The binder covered a surface built from strands, loops and parts of helices on an HTH hxlR-type domain-containing protein from Actinomycetes. Nonpolar side chains lay there among acidic and basic ones, with a proline-rich loop forming part of the site.

Target sequence: MGNMPARRTYAEQGDACATAHAIELLGDRWTYPIVRELMLAPKRFGELESGLRGITPAVLTARLRTLETTGLVRRATIPPPSNVAVYELTDWARELEPTLAALGRWAHGSPTRTIDGAGLTPDGAVQSMTSMAPRVPVEPAIEMQLHLFDARLERPVGYDYALSWDPAGLRIIRGRNPLATTTLRADSSEWAMILHAAQPLAGSGVEVEGDVALIERIVALIQG

The binder was a nanobody (VHH) of 115 residues, which began as: QVQLVESGGGLVQAGGSLRLSCAASGFTFRFADFYWYRQAPGKEREWVAAITAGDGETEYADSVKGRFTISRDNAKNTVYLQMNSLKPEDTAVYYCYVYGRQTYWGQGTQVTVSA

In silico complex, binder last:
């Protein structure tokens, strides 16, 4: 196990294909999860660690350094009064978003995929909604507040999301929606199962403040 | 490409007024929070004002409260800082800062308040 030879890149073996290079950039098992957890907002080290089930601090540190070196991640500071060190995607890394969505849609057809016992983080669930939502005009516009938490964590942190769905499409961002009079509060994995796996909304742990019919409409639109 | 371009700085006498602008492009303006910061020579950069994306709520540092007003015009993709009753202590480079899916700083605009 000790002195394995260094693995040669595709280019070092004479392959100039850019897609091959992309596979090398993304090939570590933690690269995609880190990119996913940074897609919607910058995050502190501890926030990233919480969203990456099974990672150790030492592994996360090493992966972030690699991602900085390859130009996918950069360090930033939330300035005073907060003065909080965060990680964020570079502009180049954010260009991956539609490519990763396309890979996910393709992989849904995989004959070997199993999701038994699996779940999603809050940001993962929101990105799944955006990725799987039909591209149809919605009128009247839907304005809603989401509050999602990951019940799999010992001390889950809830995240707030502003949801707008109108003729221009579905948009979900971190933050509060001043137009929303309906709020959904849910475990992110349970919400994803309702949307994508036909788990019933009735009798679930989902809490709705406001118009339940609006939630039912969103579920129907995504299930399609 | 994200760009934040501040303008409106200059020299003004104490008690005067200036309006700073921050023109933004390259991202969805209405979903981003905006902040003004300033940095006097030899001092650390300090927060001045903030305006949220959603409800447009504003917040101010104690040193400028009642004198400065932050606002946004989503149609023009521009954030403003109206500075009234200026004091020599307000002399600084003023920076626009955006927090959204990523973070960006503008290049800054100089404000000089003479006694």
């Amino acid at each position: 196990m000790g002195n394995m030879p260094a693995r040669r890149t595709y280019a070092e073996q004479g392959d100039a294909c850019a897609t091959a290079h992309a596979i090398e950039l993304l090939g570590d098992r933690w690269t995609y999860p880190i990119v996913r957890e940074l897609m919607l907002a910058p995050k502190r080290f501890g926030e990233l660690e919480s969203g990456l089930r099974g990672i150790t601090p030492a592994v996360l540190t090493a992966r972030l350094r690699t991602l900085e070196t390859t130009g996918l991640v950069r360090r930033a500071t939330i300035p005073p009064p907060s003065n909080v060190a965060v990680y964020e995607l570079t502009d180049w890394a954010r260009e991956l978003e539609p490519t990763l969505a396309a890979l996910g849609r393709w992989a849904h057809g995989s004959p070997t995929r199993t999701i038994d016992g699996a779940g999603l983080t809050p940001d993962g669930a929101v990105q799944s909604m955006t990725s799987m939502a039909p591209r149809v005009p919605v009128e009247p516009a839907i304005e809603m507040q989401l509050h999602l938490f990951d019940a799999r964590l010992e001390r889950p942190v809830g995240y707030d999301y502003a949801l707008s769905w109108d003729p221009a499409g579905l948009r979900i961002i971190r933050g509060r929606n001043p137009l929303a009079t309906t709020t959904l509060r849910a475990d992110s994995s349970e919400w994803a199962m309702i949307l994508h796996a036909a788990q019933p909304l009735a009798g679930s742990g989902v809490e709705v403040e406001g118009d339940v019919a609006l939630i039912e409409r969103i579920v129907a639109l995504i299930q399609g | 490409q994200v760009q934040l371009v501040e303008s409106g700085g200059g020299l003004v006498q104490a008690g005067g007024s200036l309006r700073l602008s921050c023109a933004a492009s390259g991202f969805t303006f209405r979903f981003a929070d905006f902040y003004w910061y300033r940095q006097a020579p030899g001092k650390e950069r300090e927060w001045v004002a903030a305006i949220t994306a959603g409800d447009g709520e504003t917040e101010y540092a104690d040193s400028v409260k009642g004198r400065f007003t932050i606002s946004r015009d989503n149609a023009k993709n521009t954030v403003y800082l109206q500075m009234n009753s200026l004091k020599p202590e307000d002399t600084a480079v003023y920076y626009c800062y955006v927090y959204g899916r990523q973070t960006y700083w503008g290049q800054g605009t100089q404000v000089t308040v003479s006694a």

Residues are numbered sequentially along each chain, without an antibody numbering scheme. All structures and effects on binding described here were computed, and none was tested by experiment. In each trial, a script made substitutions in the best design so far, called the working design.

## Trial 1: G54W

In the presence of G54W, in the binder's CDR2, predicted binding appeared essentially unaffected. The starting design could not be placed reliably on the target, and exchanging glycine for a large indole ring left the placement just as uncertain. The substitution was not kept.

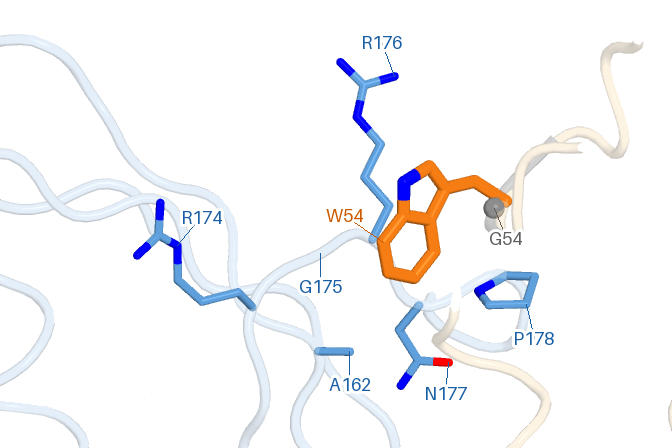
G54W near target A162, R176 and P178, with the old binder laid onto the new pose (old residue gray, new side chain orange, target residues blue). Here and below, any dashes link polar atoms that lie close in one sampled model; a bond that most other predictions lack is treated as absent in the text.

## Trial 2: Y97H

In comparison to the working design, the binder carrying Y97H in CDR3 showed a loss of predicted affinity. Histidine offered a smaller, more polar ring, but neither version had a dependable pose, so contacts could not explain the loss. Tyrosine stayed.

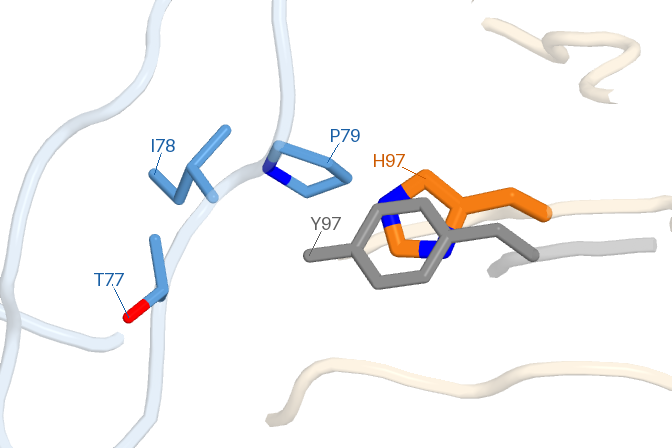
Y97H beside target T77, I78 and P79.

## Trial 3: Y99L

Per the model, Y99L in CDR3 probably enhanced recognition of the target. The previously unsettled binder now took up a defined position, with L99 resting against target P42 and I78. A compact aliphatic side chain plausibly fitted these nonpolar residues better than a long phenolic one. Y99L entered the working design.

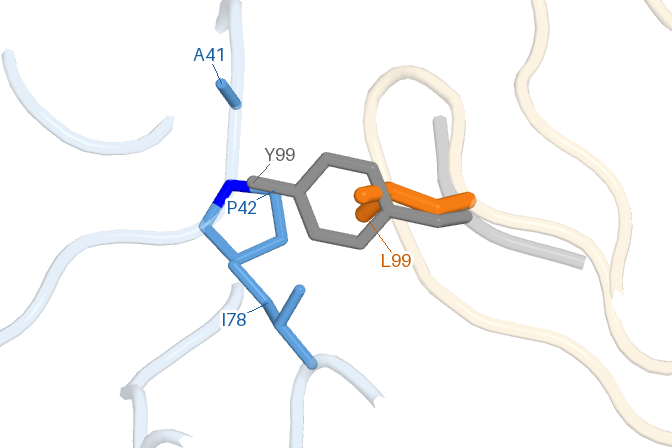
Y99L with target A41, P42 and I78.

## Trial 4: R30S and R101M

When the variant with R30S in CDR1 and R101M in CDR3 was set against the working design, the predicted advantage went to the working design by a wide margin. Binder R30 had formed a salt bridge with target E143 and a hydrogen bond to S164. Binder R101 had paired with target E97, lain against L40 and R94, and hydrogen-bonded to R94 through its backbone.

The variant had no reliable pose and was discarded. Each arginine had also sat near a positive target residue, R171 and R94 respectively, but relief of that repulsion apparently did not repay the lost interactions. The share of each substitution remained unknown.

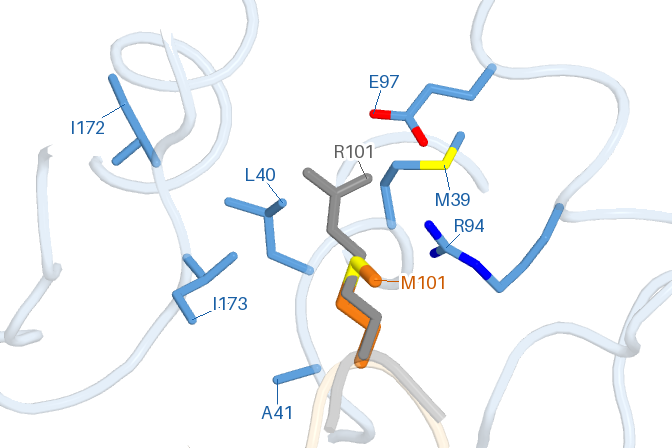
R101M among target L40, R94, E97 and I173.

## Trial 5: F31A and G54D

Following F31A in CDR1 and G54D in CDR2, computed affinity decreased relative to the working design. The ring of binder F31 had covered target A162, S164 and I173, whereas alanine reached only I173. Binder G54 had grazed target P178, and aspartate instead lay against R176.

Elsewhere, binder R30 lost its salt bridge to target E143, and binder R101 its backbone hydrogen bond to target R94. Removing the ring may have loosened the interface, although the aspartate could also have contributed. Neither substitution was kept.

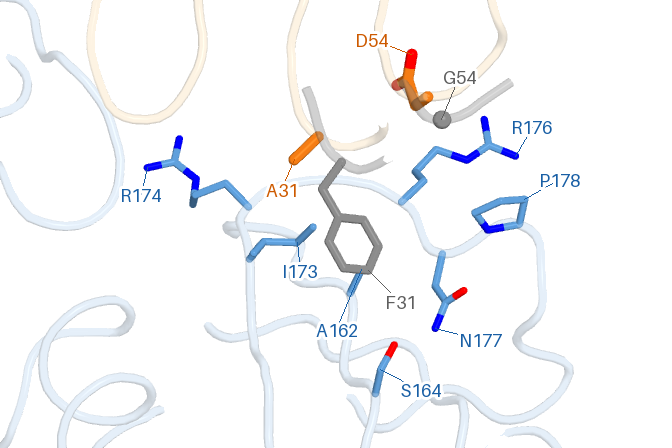
F31A and G54D with target A162, S164, I173, R176 and P178.

## Trial 6: Y35K and Y97L

In the presence of Y35K in CDR1 and Y97L in CDR3, modelled binding appeared greatly diminished. Both tyrosines had pressed against target P79, and binder Y97 had also hydrogen-bonded to the backbone of target T77. Without them, the binder could no longer be placed with confidence. Aromatic faces pair well with proline rings, an arrangement that lysine and leucine presumably could not reproduce, though their effects were not separated. Both tyrosines stayed.

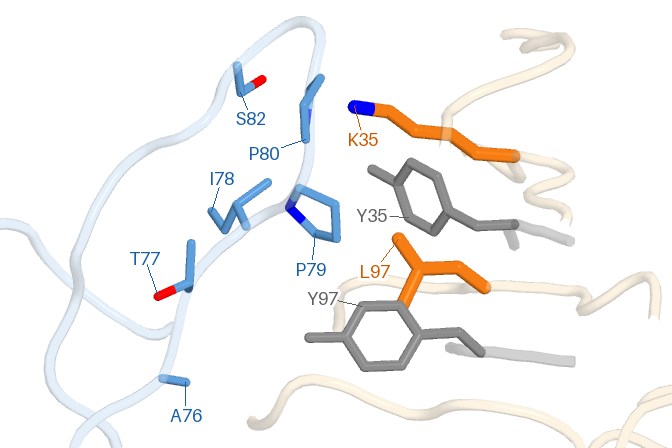
Y35K and Y97L near target T77, I78, P79 and P80.

## Trial 7: L99Q

Compared with the working design, the binder carrying L99Q showed a loss of expected affinity. Glutamine still met target P42 and I78, but the hold on the proline-rich loop shifted. Binder Y35 and W47 left target P79 and P80, respectively, and binder Y97 lost its bond to the target T77 backbone.

New contacts from binder Y37 to the target P80 backbone and from binder W105 to target P79 did not compensate. A polar amide probably suited this nonpolar spot less well, and leucine was retained.

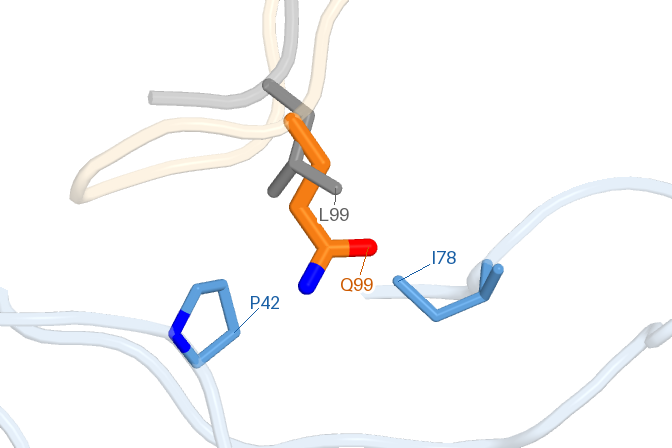
L99Q against target P42 and I78.

## Trial 8: L99N

Per the model, L99N probably impaired recognition severely. Leucine's packing against target P42 and I78 gave way to a complex with no dependable geometry. Asparagine is polar like glutamine but shorter, and may have lacked the reach to preserve even that contact. Together with the tyrosine result, this suggested a preference for a medium-sized aliphatic side chain. L99 stayed.

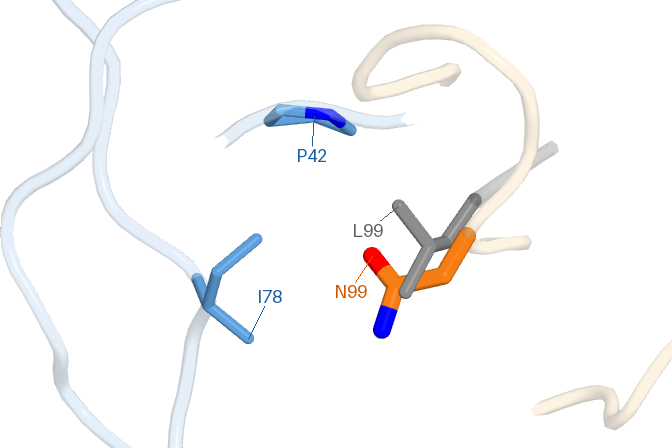
L99N with target P42 and I78.

## Trial 9: G54W and G100E

Between the variant with G54W in CDR2 and G100E in CDR3 and the working design, the predicted advantage went to the variant. Where binder G54 had only brushed target P178, tryptophan spread over A162, R176, N177 and P178 and hydrogen-bonded to the R176 backbone. Binder G100 had made glancing contact with target L40, A41 and P42, while glutamate leaned on I173. Binder R30 also no longer sat close to the like charge of target R171.

Filling space left by the glycines was a plausible source of the gain, but neither substitution could be credited alone. G54W had been neutral in trial 1, perhaps because that binder lacked a settled pose, or because it lacked G100E. Both substitutions were carried forward.

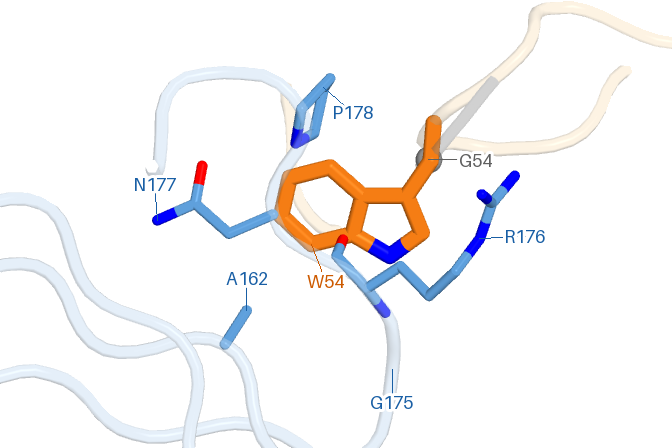
G54W with target A162, R176, N177 and P178.

## Trial 10: F31I

Following F31I, predicted affinity fell below that of the working design. Binder F31 had contacted target A162 and I173; isoleucine kept I173 but traded A162 for R171. Hydrophobicity alone therefore seemed insufficient, and a flat ring probably spanned these strands better than a branched chain. Phenylalanine was retained.

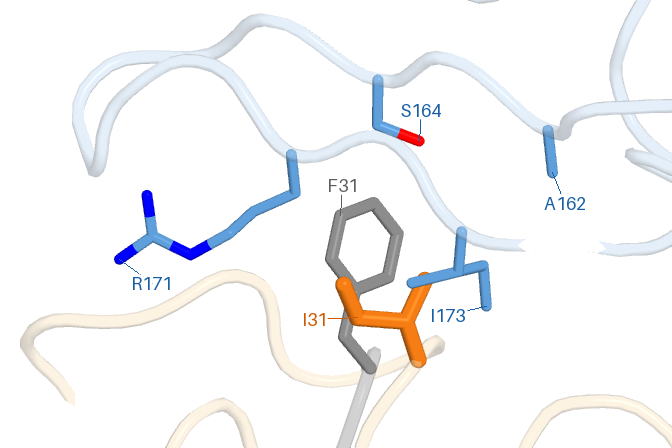
F31I among target A162, S164, R171 and I173.

## Trial 11: A50S

In the presence of A50S in CDR2, computed binding appeared enhanced. Alanine had scarcely reached target P80, whereas serine hydrogen-bonded to its backbone. A proline within a chain has no amide hydrogen to donate, but its carbonyl can accept one, and the small hydroxyl apparently supplied it without crowding the loop. A50S joined the working design.

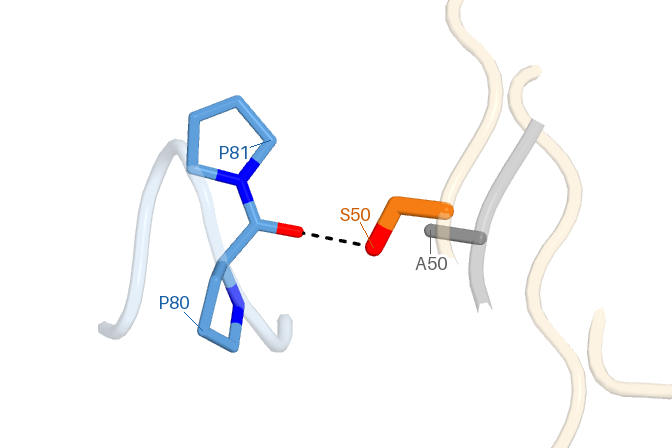
A50S beside target P80 and P81.

## Trial 12: T103A

In comparison to the working design, the binder carrying T103A in CDR3 showed a large loss of predicted affinity. Binder T103 had made backbone hydrogen bonds to target R74 and E88, while its side chain both touched and hydrogen-bonded to E88. With alanine, no trustworthy pose emerged. Alanine has the same backbone groups, so threonine's hydroxyl and its strand-favoring branched shape may have held this segment in register. Threonine stayed.

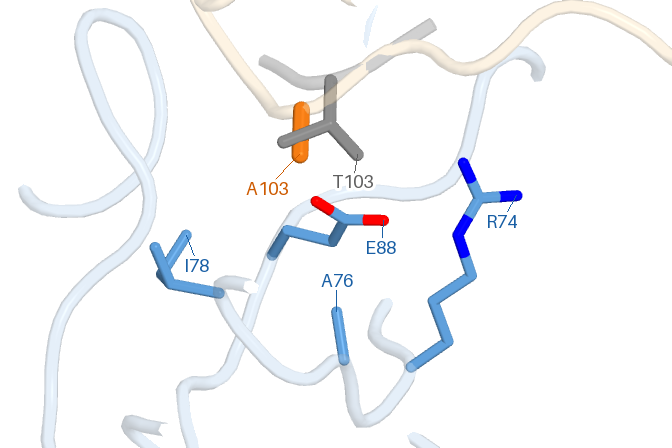
T103A with target R74, A76, I78 and E88.

## Trial 13: Y35E and S50A

Per the model, Y35E together with S50A probably impaired recognition greatly. Binder Y35 had rested on target P79 and binder S50 had bonded to the target P80 backbone, but neither replacement held a steady contact. Binder W47 also left both prolines, and binder Y97 lost its bond to target T77. As in trial 7, binder Y37 and W105 found new contacts on the loop without rescuing the design.

S50A simply undid the gain of trial 11, so the size of the loss suggested an added cost of putting a carboxylate in place of the ring beside proline. The variant was discarded.

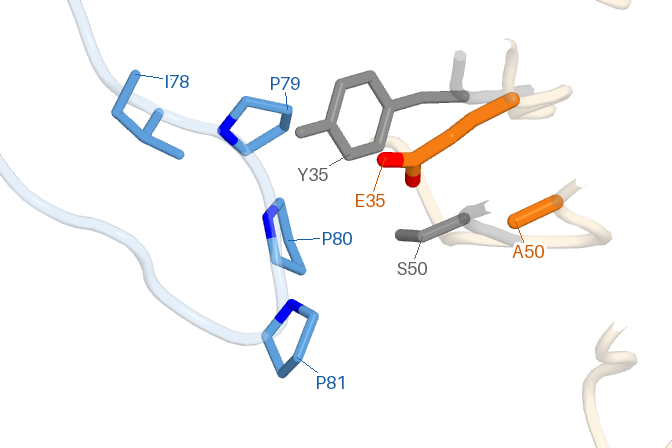
Y35E and S50A along target I78, P79, P80 and P81.

## Trial 14: F31Y

F31Y against the working design was roughly a tie in predicted binding. Tyrosine preserved phenylalanine's packing on target A162, S164 and I173 and added hydrogen bonds to the side chain and backbone of S164. Those bonds may only have repaid the cost of taking the hydroxyl out of water. The result fitted a preference for an aromatic ring here, and the working design kept F31.

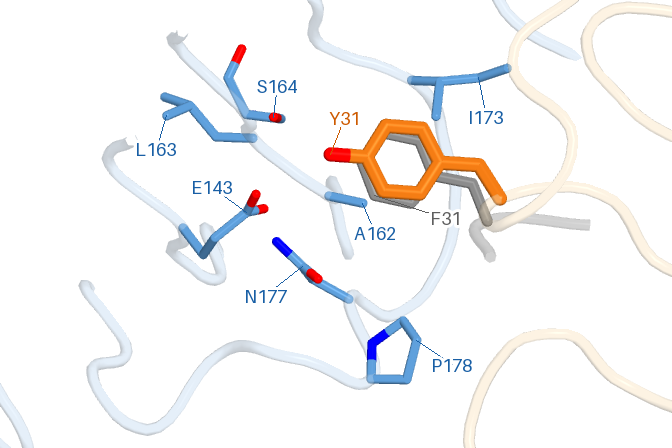
F31Y with target E143, A162, S164 and I173.

## Trial 15: E100S

Following E100S, modelled affinity was maintained at about the level of the working design. Glutamate's contact with target I173 was replaced by a faint touch on P42, and binder R30 no longer lay against target L179. Neither the charge nor the length of E100 thus seemed essential. This hinted that W54 mattered more in trial 9, although simply replacing the flexible G100 might also have helped. E100 remained.

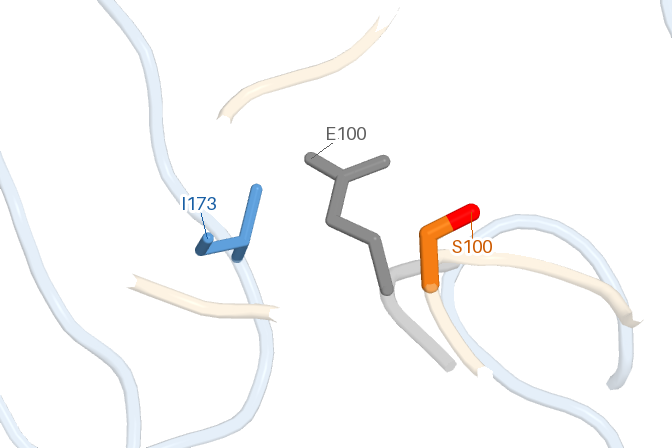
E100S near target I173.

## The final design and what the target favored

The best design emerged from trial 11 and carried A50S, G54W, Y99L and G100E. Its predicted binding was far better than that of the start, with moderate confidence in the modelled interface.

Final sequence: QVQLVESGGGLVQAGGSLRLSCAASGFTFRFADFYWYRQAPGKEREWVASITAWDGETEYADSVKGRFTISRDNAKNTVYLQMNSLKPEDTAVYYCYVLERQTYWGQGTQVTVSA

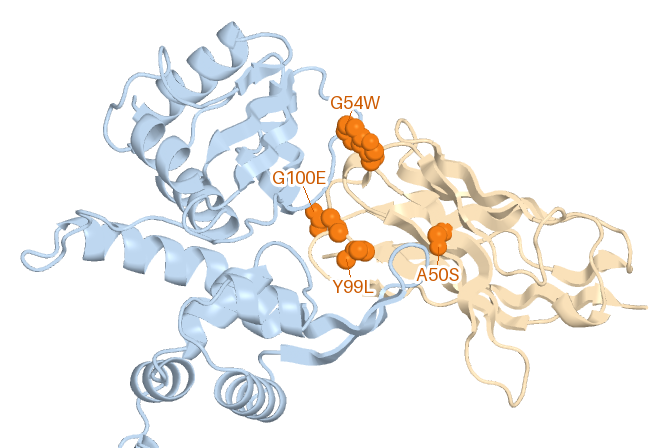
The whole final complex, with the target pale blue, the binder pale orange and the side chains that differ from the start as orange spheres.

Around the target's P79 and P80, the predictions favored aromatic side chains, supplied by binder Y35 and Y97 alongside the untested framework residues Y37 and W47, and a small hydrogen-bond donor at binder position 50. Against target P42 and I78, they favored leucine at position 99 over tyrosine or an amide. Across target A162, S164 and I173, either phenylalanine or tyrosine served at position 31. Tryptophan at 54, against target R176, belonged to a favorable pair of substitutions, while position 100 accepted glutamate or serine.

The favored polar anchors were binder T103 at target R74 and E88, and binder R30 and R101, tested only together, at target E143 and E97. Binder T28, Q102 and Y104 added modelled hydrogen bonds but were never varied. The predictions argued against removing the arginine pair, trimming T103, replacing the ring at 31 with an aliphatic group, making position 99 polar, or exchanging the tyrosines on the proline loop for charged or smaller side chains.